# Designing a minibinder against a PTS EIIA domain

The target is a PTS EIIA type-4 domain-containing protein from Caldithrix abyssi. The site is a helical face with neighbouring loops, which an 81-residue minibinder meets with its strands and loops.

Target sequence: MAAIGIVITHGNLAREMIETTQKFVDAKKDMYVFSNQKEALATITHEVVCLCEEHRKSTVFIFTDLVGGSCWQAAFRVKKEHHDVKILGGVNLPMLISFAMNRERLKGDELLHKVLEDGQKAIRVIE

Starting binder: SNLDNLTLVRIFDITVVVEGEIVKQTVFVLRDPDGLLYAFVDAHIVDKGKSFVTADEDNPVATFDEALEDAVRQVRDYLNQ

Here is the predicted structure of the unmutated complex.
Amino acid sequence: MAAIGIVITHGNLAREMIETTQKFVDAKKDMYVFSNQKEALATITHEVVCLCEEHRKSTVFIFTDLVGGSCWQAAFRVKKEHHDVKILGGVNLPMLISFAMNRERLKGDELLHKVLEDGQKAIRVIE
Amino acid sequence: SNLDNLTLVRIFDITVVVEGEIVKQTVFVLRDPDGLLYAFVDAHIVDKGKSFVTADEDNPVATFDEALEDAVRQVRDYLNQ
């Protein structure tokens, strides 16, 4: 089963990132967005746990904005109940593009390493 | 609550022997507005390929050394349940 993606951020960031990613690759299939402005974090945690239970045959990837922030803490709490969940904090557009492009072909840790590598390699300086 | 305003202040990567297991831990140290520290732990049991996370949000500590000690205690408690 292809991996599913969940994006949890402050404000409208998750929605805007998915809409932007959609311009490059289909990023709405099996992708779910949550905002700490629209729902309490306990509600987000519960809904994400429900998604994990509905998709037991899929690896769940949770993308968050600030590592250590409230959205990341919600993802961390989900992982306490569902240890196979992968958390990527500090999400950027290259991570989401890579996930959407590769989630059907790659699985588990291979997908995790690819998404992380692509996100990191896109952070470049031109002096 | 103070937990709503935690910020990441440091990340430690440590390897310790806990309950006879070699455990690699990434310890995310978060700080609340009062300066108290919380250890959020991502742990990997090297020889078994098993990972888990643990946090103790009710028992913050005052120093980084205490946060690392708390991280090890949390892993020990997890392994003994």

The target offers Trp72, Gln73, Phe76, Arg77, Lys79 and Lys80 on the helical face, and Val67, Gly68 and His83 in loops. Throughout, residues numbered 67 or above are the target's, and those with lower numbers are the binder's. All structures and binding outcomes here are computed predictions, not measurements.

Each trial modifies the working design, the best so far, and is compared with it.

## 1. p.Glu57Trp

Glu57, in a binder loop, forms a salt bridge with target Arg77. Checked in silico, p.Glu57Trp looks like a large downgrade and is not kept.

The variant cannot be placed reliably on the target. Tryptophan removes the negative charge and adds bulk, so the lost pairing with arginine is a likely cause.

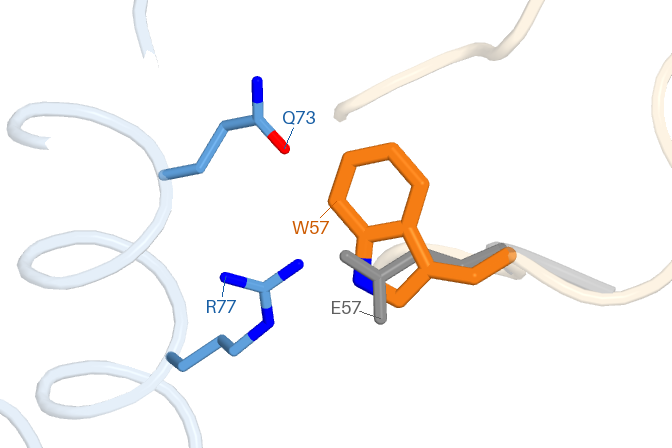
Here p.Glu57Trp is laid onto the earlier pose, with the old side chain gray, the new one orange, and target Gln73 and Arg77 blue. These views use one predicted model apiece and draw its polar contacts as dashes; the description keeps to bonds found in a majority of the models.

## 2. p.Phe28Tyr + p.Phe52Val + p.Thr54Leu

Phe28, on binder strand 2, lies against target Val67 and Trp72. On strand 4, Phe52 makes no lasting contact and Thr54 grazes Phe76. After these substitutions, the binder is predicted to bind tighter, and all three enter the working design.

Tyr28 keeps the same partners, Val52 stays unengaged, and Leu54 still only grazes Phe76. Elsewhere, backbone hydrogen bonds now link Leu6 with Gln73 and Ala55 with Lys80. Leu8 replaces Leu30 against Gly68, and Ala55 leaves Phe76. The binder may sit better overall, but no single substitution can take the credit.

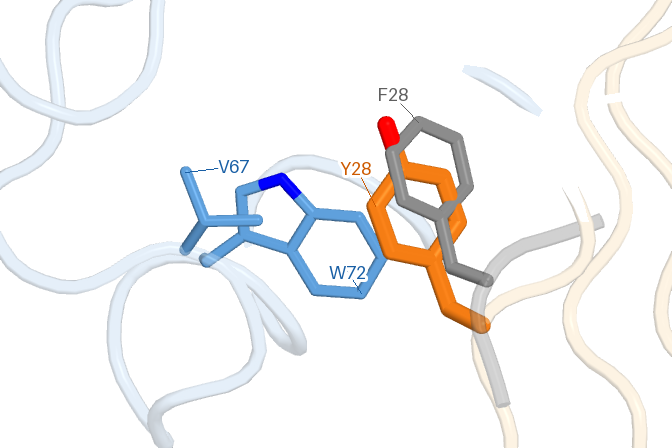
The substitution p.Phe28Tyr is shown with target Val67 and Trp72.

## 3. p.Ala55Leu

Ala55, in a binder loop, has a backbone hydrogen bond to target Lys80. When p.Ala55Leu is evaluated for its effect on binding, the computed call is favorable, so Leu55 is carried forward.

The hydrogen bond remains, and leucine now also rests against Lys80. Lysine has a long hydrocarbon stem beneath its charged tip, and leucine probably covers nonpolar surface that alanine cannot reach.

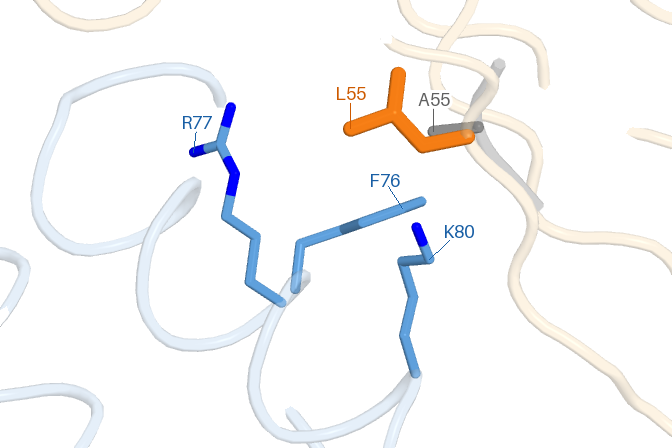
The substitution p.Ala55Leu is shown with target Phe76, Arg77 and Lys80.

## 4. p.Leu3Gln + p.Phe40Ile

Loop residue Leu3 brushes target Gln73 and Arg77, while Phe40, on strand 3, sits against Trp72, Gln73 and Phe76. With both altered, the binder's predicted grip is greatly loosened, and the pair is dropped.

No dependable binding arrangement emerges. Isoleucine likely fills the space by the target's aromatic rings less well than a flat phenyl ring, although Gln3 may contribute.

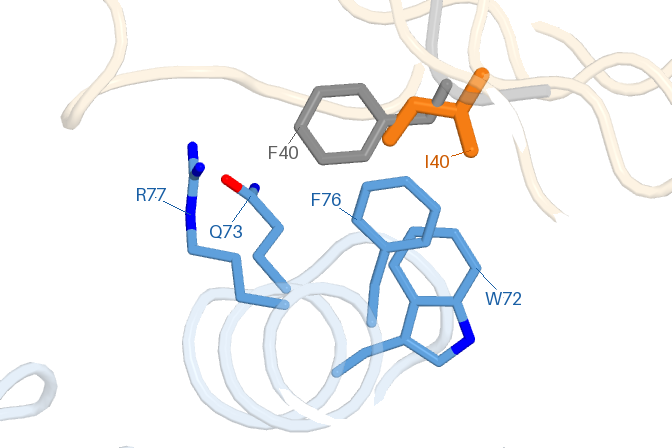
The substitution p.Phe40Ile is shown with target Trp72, Gln73, Phe76 and Arg77.

## 5. p.Leu6Val + p.Val53Asp + p.Leu54Trp

Loop residue Leu6 meets target Gln73 through packing and a backbone hydrogen bond. On strand 4, Val53 nestles against Phe76, Lys79 and Lys80, and Leu54 skims Phe76. In silico, this set looks like a major downgrade and is discarded.

The binder's placement becomes uncertain. Aspartate might seem suited to nearby lysines, but a charge against their stems and a phenyl ring is probably costly. The shorter Val6 and bulky Trp54 could also matter.

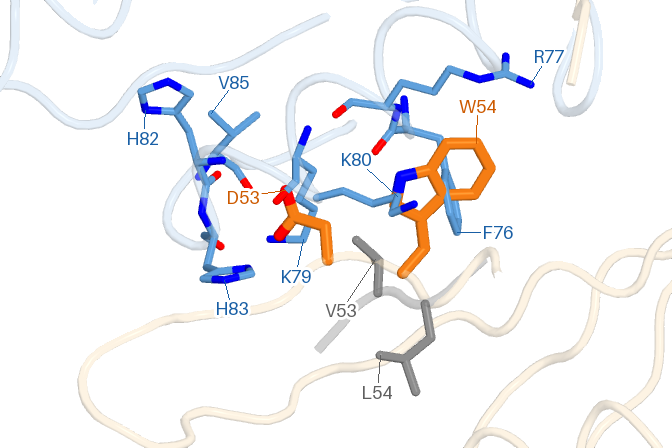
The substitutions p.Val53Asp + p.Leu54Trp are laid onto the earlier pose near target Phe76, Lys79, Lys80 and His83.

## 6. p.Leu3Asn + p.Tyr28Leu + p.Val53Met

Leu3 lies at the fringe by target Gln73 and Arg77, Tyr28 covers Val67 and Trp72, and Val53 contacts Phe76, Lys79 and Lys80. After these substitutions, the binder is expected to bind far more loosely, so the working design stands.

There is no trustworthy complex to inspect. Losing the ring at 28 and lengthening the side chain at 53 are both plausible causes.

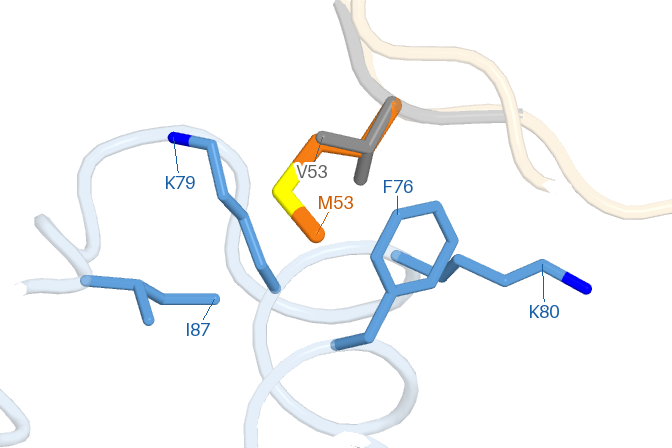
The substitution p.Val53Met is laid onto the earlier pose beside target Phe76, Lys79, Lys80 and Ile87.

## 7. p.Arg10Lys + p.Leu55Asp

Arg10, on strand 1, has no persistent target partner, while Leu55 packs and hydrogen-bonds with Lys80. The computed verdict on this pair is strongly unfavorable, and neither is kept.

Lys10 remains unengaged. Asp55 trades leucine's contacts for a salt bridge to Lys80, Leu6 loses its hydrogen bond to Gln73, and Gly68 passes from Leu8 back to Leu30. The new charge pair apparently cannot repay these losses, perhaps because water competes for charged groups.

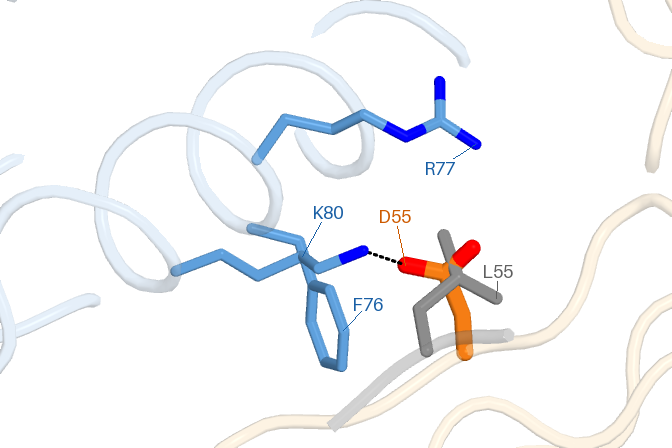
The substitution p.Leu55Asp is shown with target Phe76, Arg77 and Lys80.

## 8. p.Tyr28Phe + p.Phe40Leu + p.Leu54Thr

Tyr28 contacts target Val67 and Trp72, Phe40 spans Trp72, Gln73 and Phe76, and Leu54 just reaches Phe76. Altering all three sharply loosens the modelled grip, and the variant is set aside.

No clear docking is found. Phe28 and Thr54 are the starting residues, which do support a modelled interface, so suspicion falls on Leu40. As in trial 4, losing that aromatic ring seems costly.

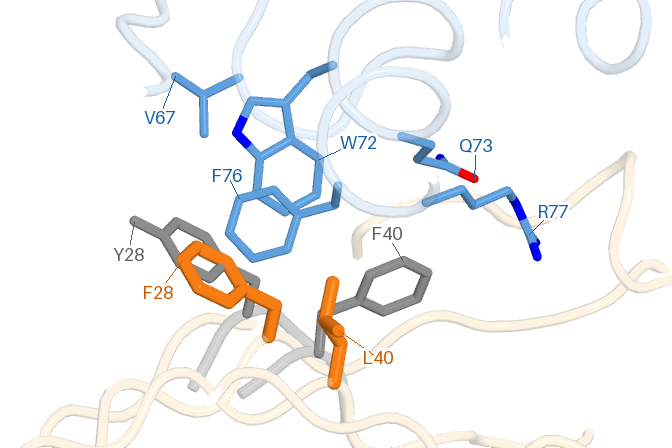
The substitutions p.Phe40Leu + p.Tyr28Phe are shown with target Val67, Trp72, Gln73, Phe76 and Arg77.

## 9. p.Leu30Phe + p.Ala62Glu

Leu30, on strand 2, leans on target Gln73, and loop residue Ala62 has no regular contact. Checked computationally, the pair looks like a downgrade and is not adopted.

Phe30 reaches Gly68 and Trp72 as well as Gln73, but Phe40 loses Trp72. Glu62 gains no partner. The new ring may displace a more valuable contact than those it adds.

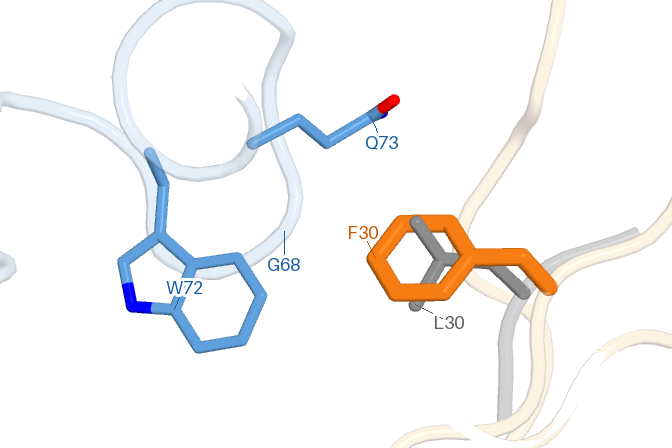
The substitution p.Leu30Phe is shown with target Gly68, Trp72 and Gln73.

## 10. p.Leu3Asn + p.Leu55Thr + p.Glu57Pro

In the binder's loops, Leu3 brushes target Gln73 and Arg77, Leu55 holds Lys80, and Glu57 pairs with Arg77. After these substitutions, predicted binding is much looser, and none is retained.

Asn3 gains a backbone hydrogen bond to Gln73 as Leu6 loses its own, and Gly68 again shifts from Leu8 to Leu30. Thr55 meets Phe76 instead of Lys80, and Pro57 has no stable partner. Releasing Arg77 and Lys80 from this loop probably outweighs the gains.

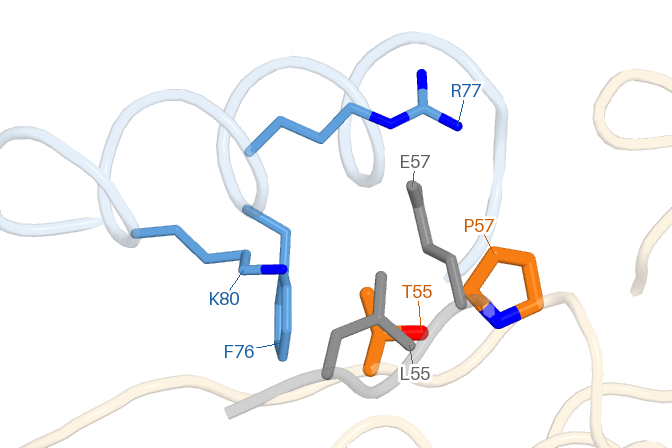
The substitutions p.Leu55Thr + p.Glu57Pro are shown with target Phe76, Arg77 and Lys80.

## 11. p.Leu30Phe

Leu30, which rests on target Gln73, now changes alone. Evaluated for binding, p.Leu30Phe receives an unfavorable prediction, so leucine stays.

Again Phe30 touches Gly68, Trp72 and Gln73 while Phe40 loses Trp72. The setback in trial 9 therefore does not require Glu62, and the two binder rings likely compete for the same tryptophan.

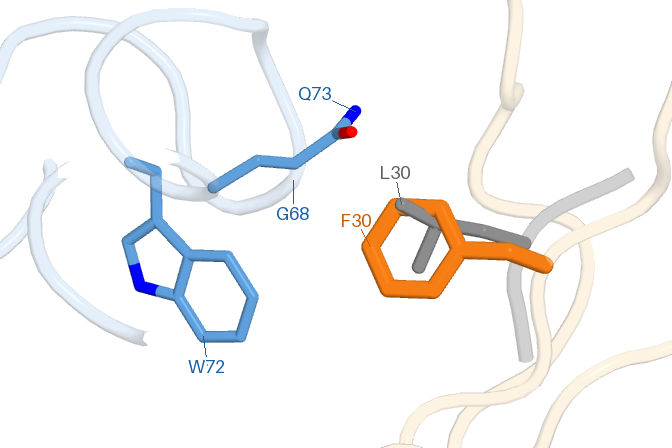
The lone substitution p.Leu30Phe is shown with target Gly68, Trp72 and Gln73.

## 12. p.Val53Ile + p.Glu57Lys

Val53 sits among target Phe76, Lys79 and Lys80, and Glu57 bridges to Arg77. With both altered, the binder's expected grip is greatly loosened, and the pair is rejected.

The prediction settles on no reliable pose. Lys57 probably turns attraction to Arg77 into repulsion. Whether the slightly larger Ile53 also hurts cannot be separated out.

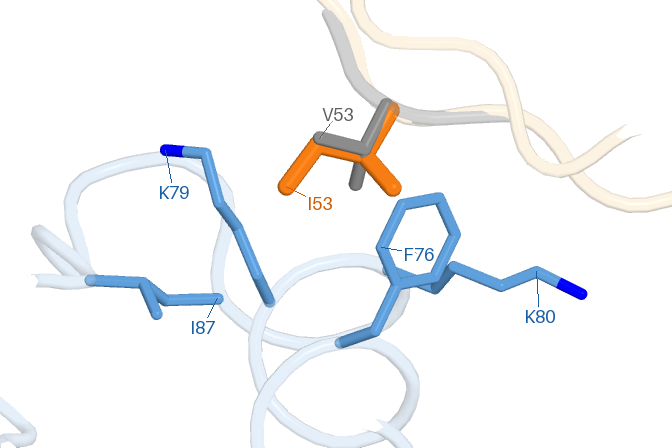
The substitution p.Val53Ile is laid onto the earlier pose beside target Phe76, Lys79, Lys80 and Ile87.

## 13. p.Leu30Asp + p.Val53Lys + p.Leu55Met

Leu30 contacts target Gln73, Val53 meets Phe76 and both lysines, and Leu55 engages Lys80. In silico, the combination looks like a severe downgrade and goes no further.

The binder has no convincing placement. Two nonpolar contact residues become charged, and Lys53 would face an already positive patch. Either could explain the result, with Met55 a possible contributor.

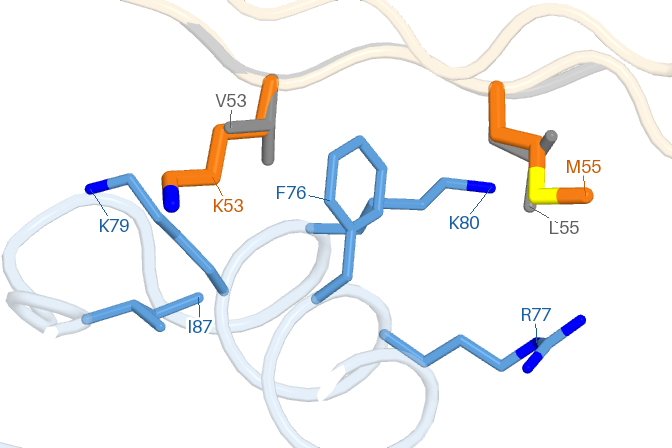
The substitutions p.Val53Lys + p.Leu55Met are laid onto the earlier pose near target Phe76, Arg77, Lys79 and Lys80.

## 14. p.Phe40Trp + p.Glu57Asp

Phe40 lies against target Trp72, Gln73 and Phe76, and Glu57 pairs with Arg77. After these substitutions, the binder is predicted to bind tighter, and both join the working design.

Trp40 keeps those partners and adds Arg77, while Asp57 preserves the salt bridge. Leu55 gains packing with Phe76 but loses its hydrogen bond to Lys80. The larger ring plausibly covers more of the helix, though the shorter acid may share the credit.

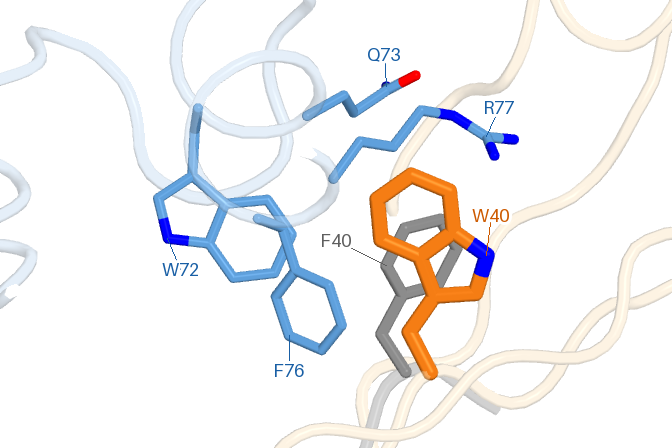
The substitution p.Phe40Trp is shown with target Trp72, Gln73, Phe76 and Arg77.

## 15. p.Leu6Asn + p.Leu8Tyr

Leu6 makes a backbone hydrogen bond to target Gln73, and Leu8, on strand 1, fits against Val67 and Gly68. The computed call on binding is strongly unfavorable, so both leucines stay.

No well-defined complex results. Tyrosine may be too large to fit against the target's loop, and asparagine may reshape the binder's own loop.

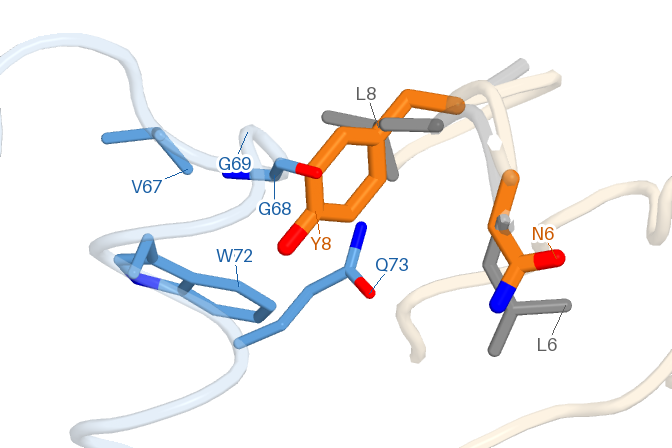
The substitutions p.Leu8Tyr + p.Leu6Asn are laid onto the earlier pose near target Val67, Gly68, Gly69, Trp72 and Gln73.

## 16. p.Leu3Phe + p.Leu55Met

Leu3 now only grazes target Arg77, while Leu55 lies against Phe76, Arg77 and Lys80. Altering both loosens the predicted grip, and the working design is unchanged.

Phe3 packs against Arg77, and Met55 keeps all of leucine's partners. These contacts do not explain the decline.

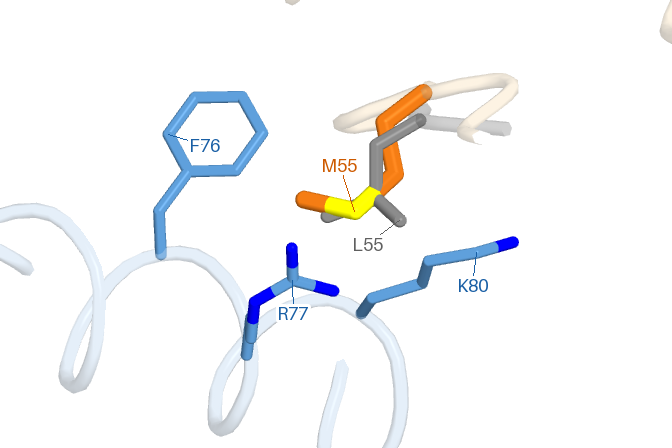
The substitution p.Leu55Met is shown with target Phe76, Arg77 and Lys80.

## 17. p.Leu8His + p.Val41Ile + p.Leu55Glu

Leu8 covers target Val67 and Gly68, Val41 on strand 3 skims Phe76, and Leu55 contacts Phe76, Arg77 and Lys80. Checked in silico, the set looks like a large downgrade and is not kept.

His8 lets go of the target's loop, and Ile41 remains marginal. Glu55 still meets Phe76 and Lys80 and forms a salt bridge with the latter, but loses Arg77. As in trial 7, a new charge pair seems unable to offset lost packing.

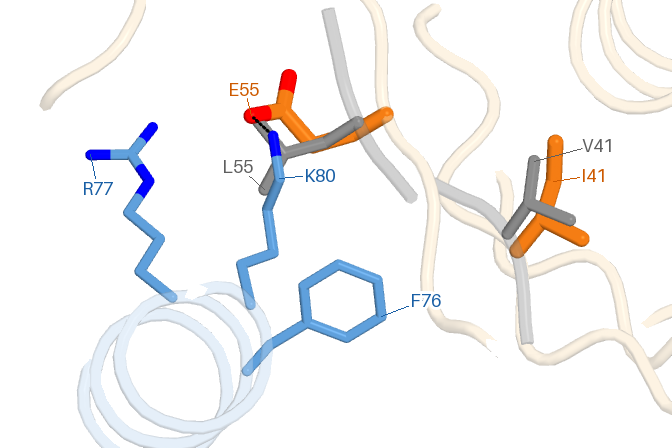
The substitutions p.Leu55Glu + p.Val41Ile are shown with target Phe76, Arg77 and Lys80.

## What this target wants from a binder

The best design comes from trial 14 and carries p.Phe28Tyr + p.Phe40Trp + p.Phe52Val + p.Thr54Leu + p.Ala55Leu + p.Glu57Asp. It is predicted to be far better than the start, and its interface is modelled with confidence.

Final binder: SNLDNLTLVRIFDITVVVEGEIVKQTVYVLRDPDGLLYAWVDAHIVDKGKSVVLLDDDNPVATFDEALEDAVRQVRDYLNQ

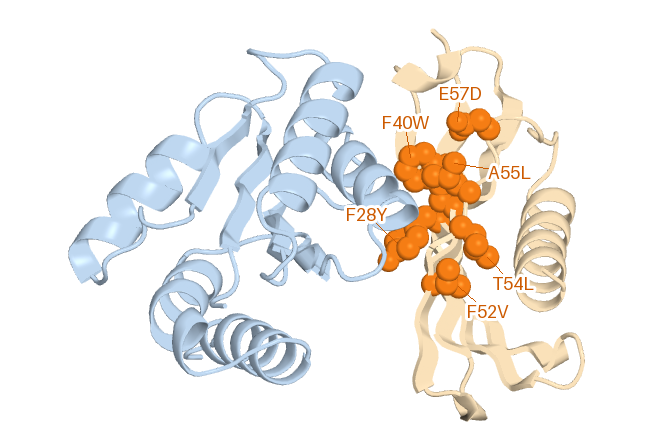
The final complex has the target in pale blue and the binder in pale orange, with side chains that differ from the start as orange spheres.

The predictions favor an aromatic centre. Binder Trp40 spans target Trp72, Gln73, Phe76 and Arg77, while Tyr28 covers Val67, Trp72 and Phe76. Around these rings they favor aliphatic side chains: Leu8 against Val67 and Gly68, Leu30 against Gln73, compact Val53 against Phe76, Lys79 and Lys80, and Leu55 against Phe76, Arg77 and Lys80. An acid at 57 pairs with Arg77, and the Leu6 backbone hydrogen-bonds to Gln73.

Single substitutions give the firmest guidance: leucine over alanine at 55, leucine over phenylalanine at 30, and glutamate over tryptophan at 57. More tentatively, the combined substitutions argue against removing the rings at 28 and 40, enlarging or charging 53, placing polar rings at 8, or giving up the negative charge at 57. They also argue against trading Leu55 for an acid, since the predictions appear to prefer nonpolar packing against target Lys80 to a salt bridge with it.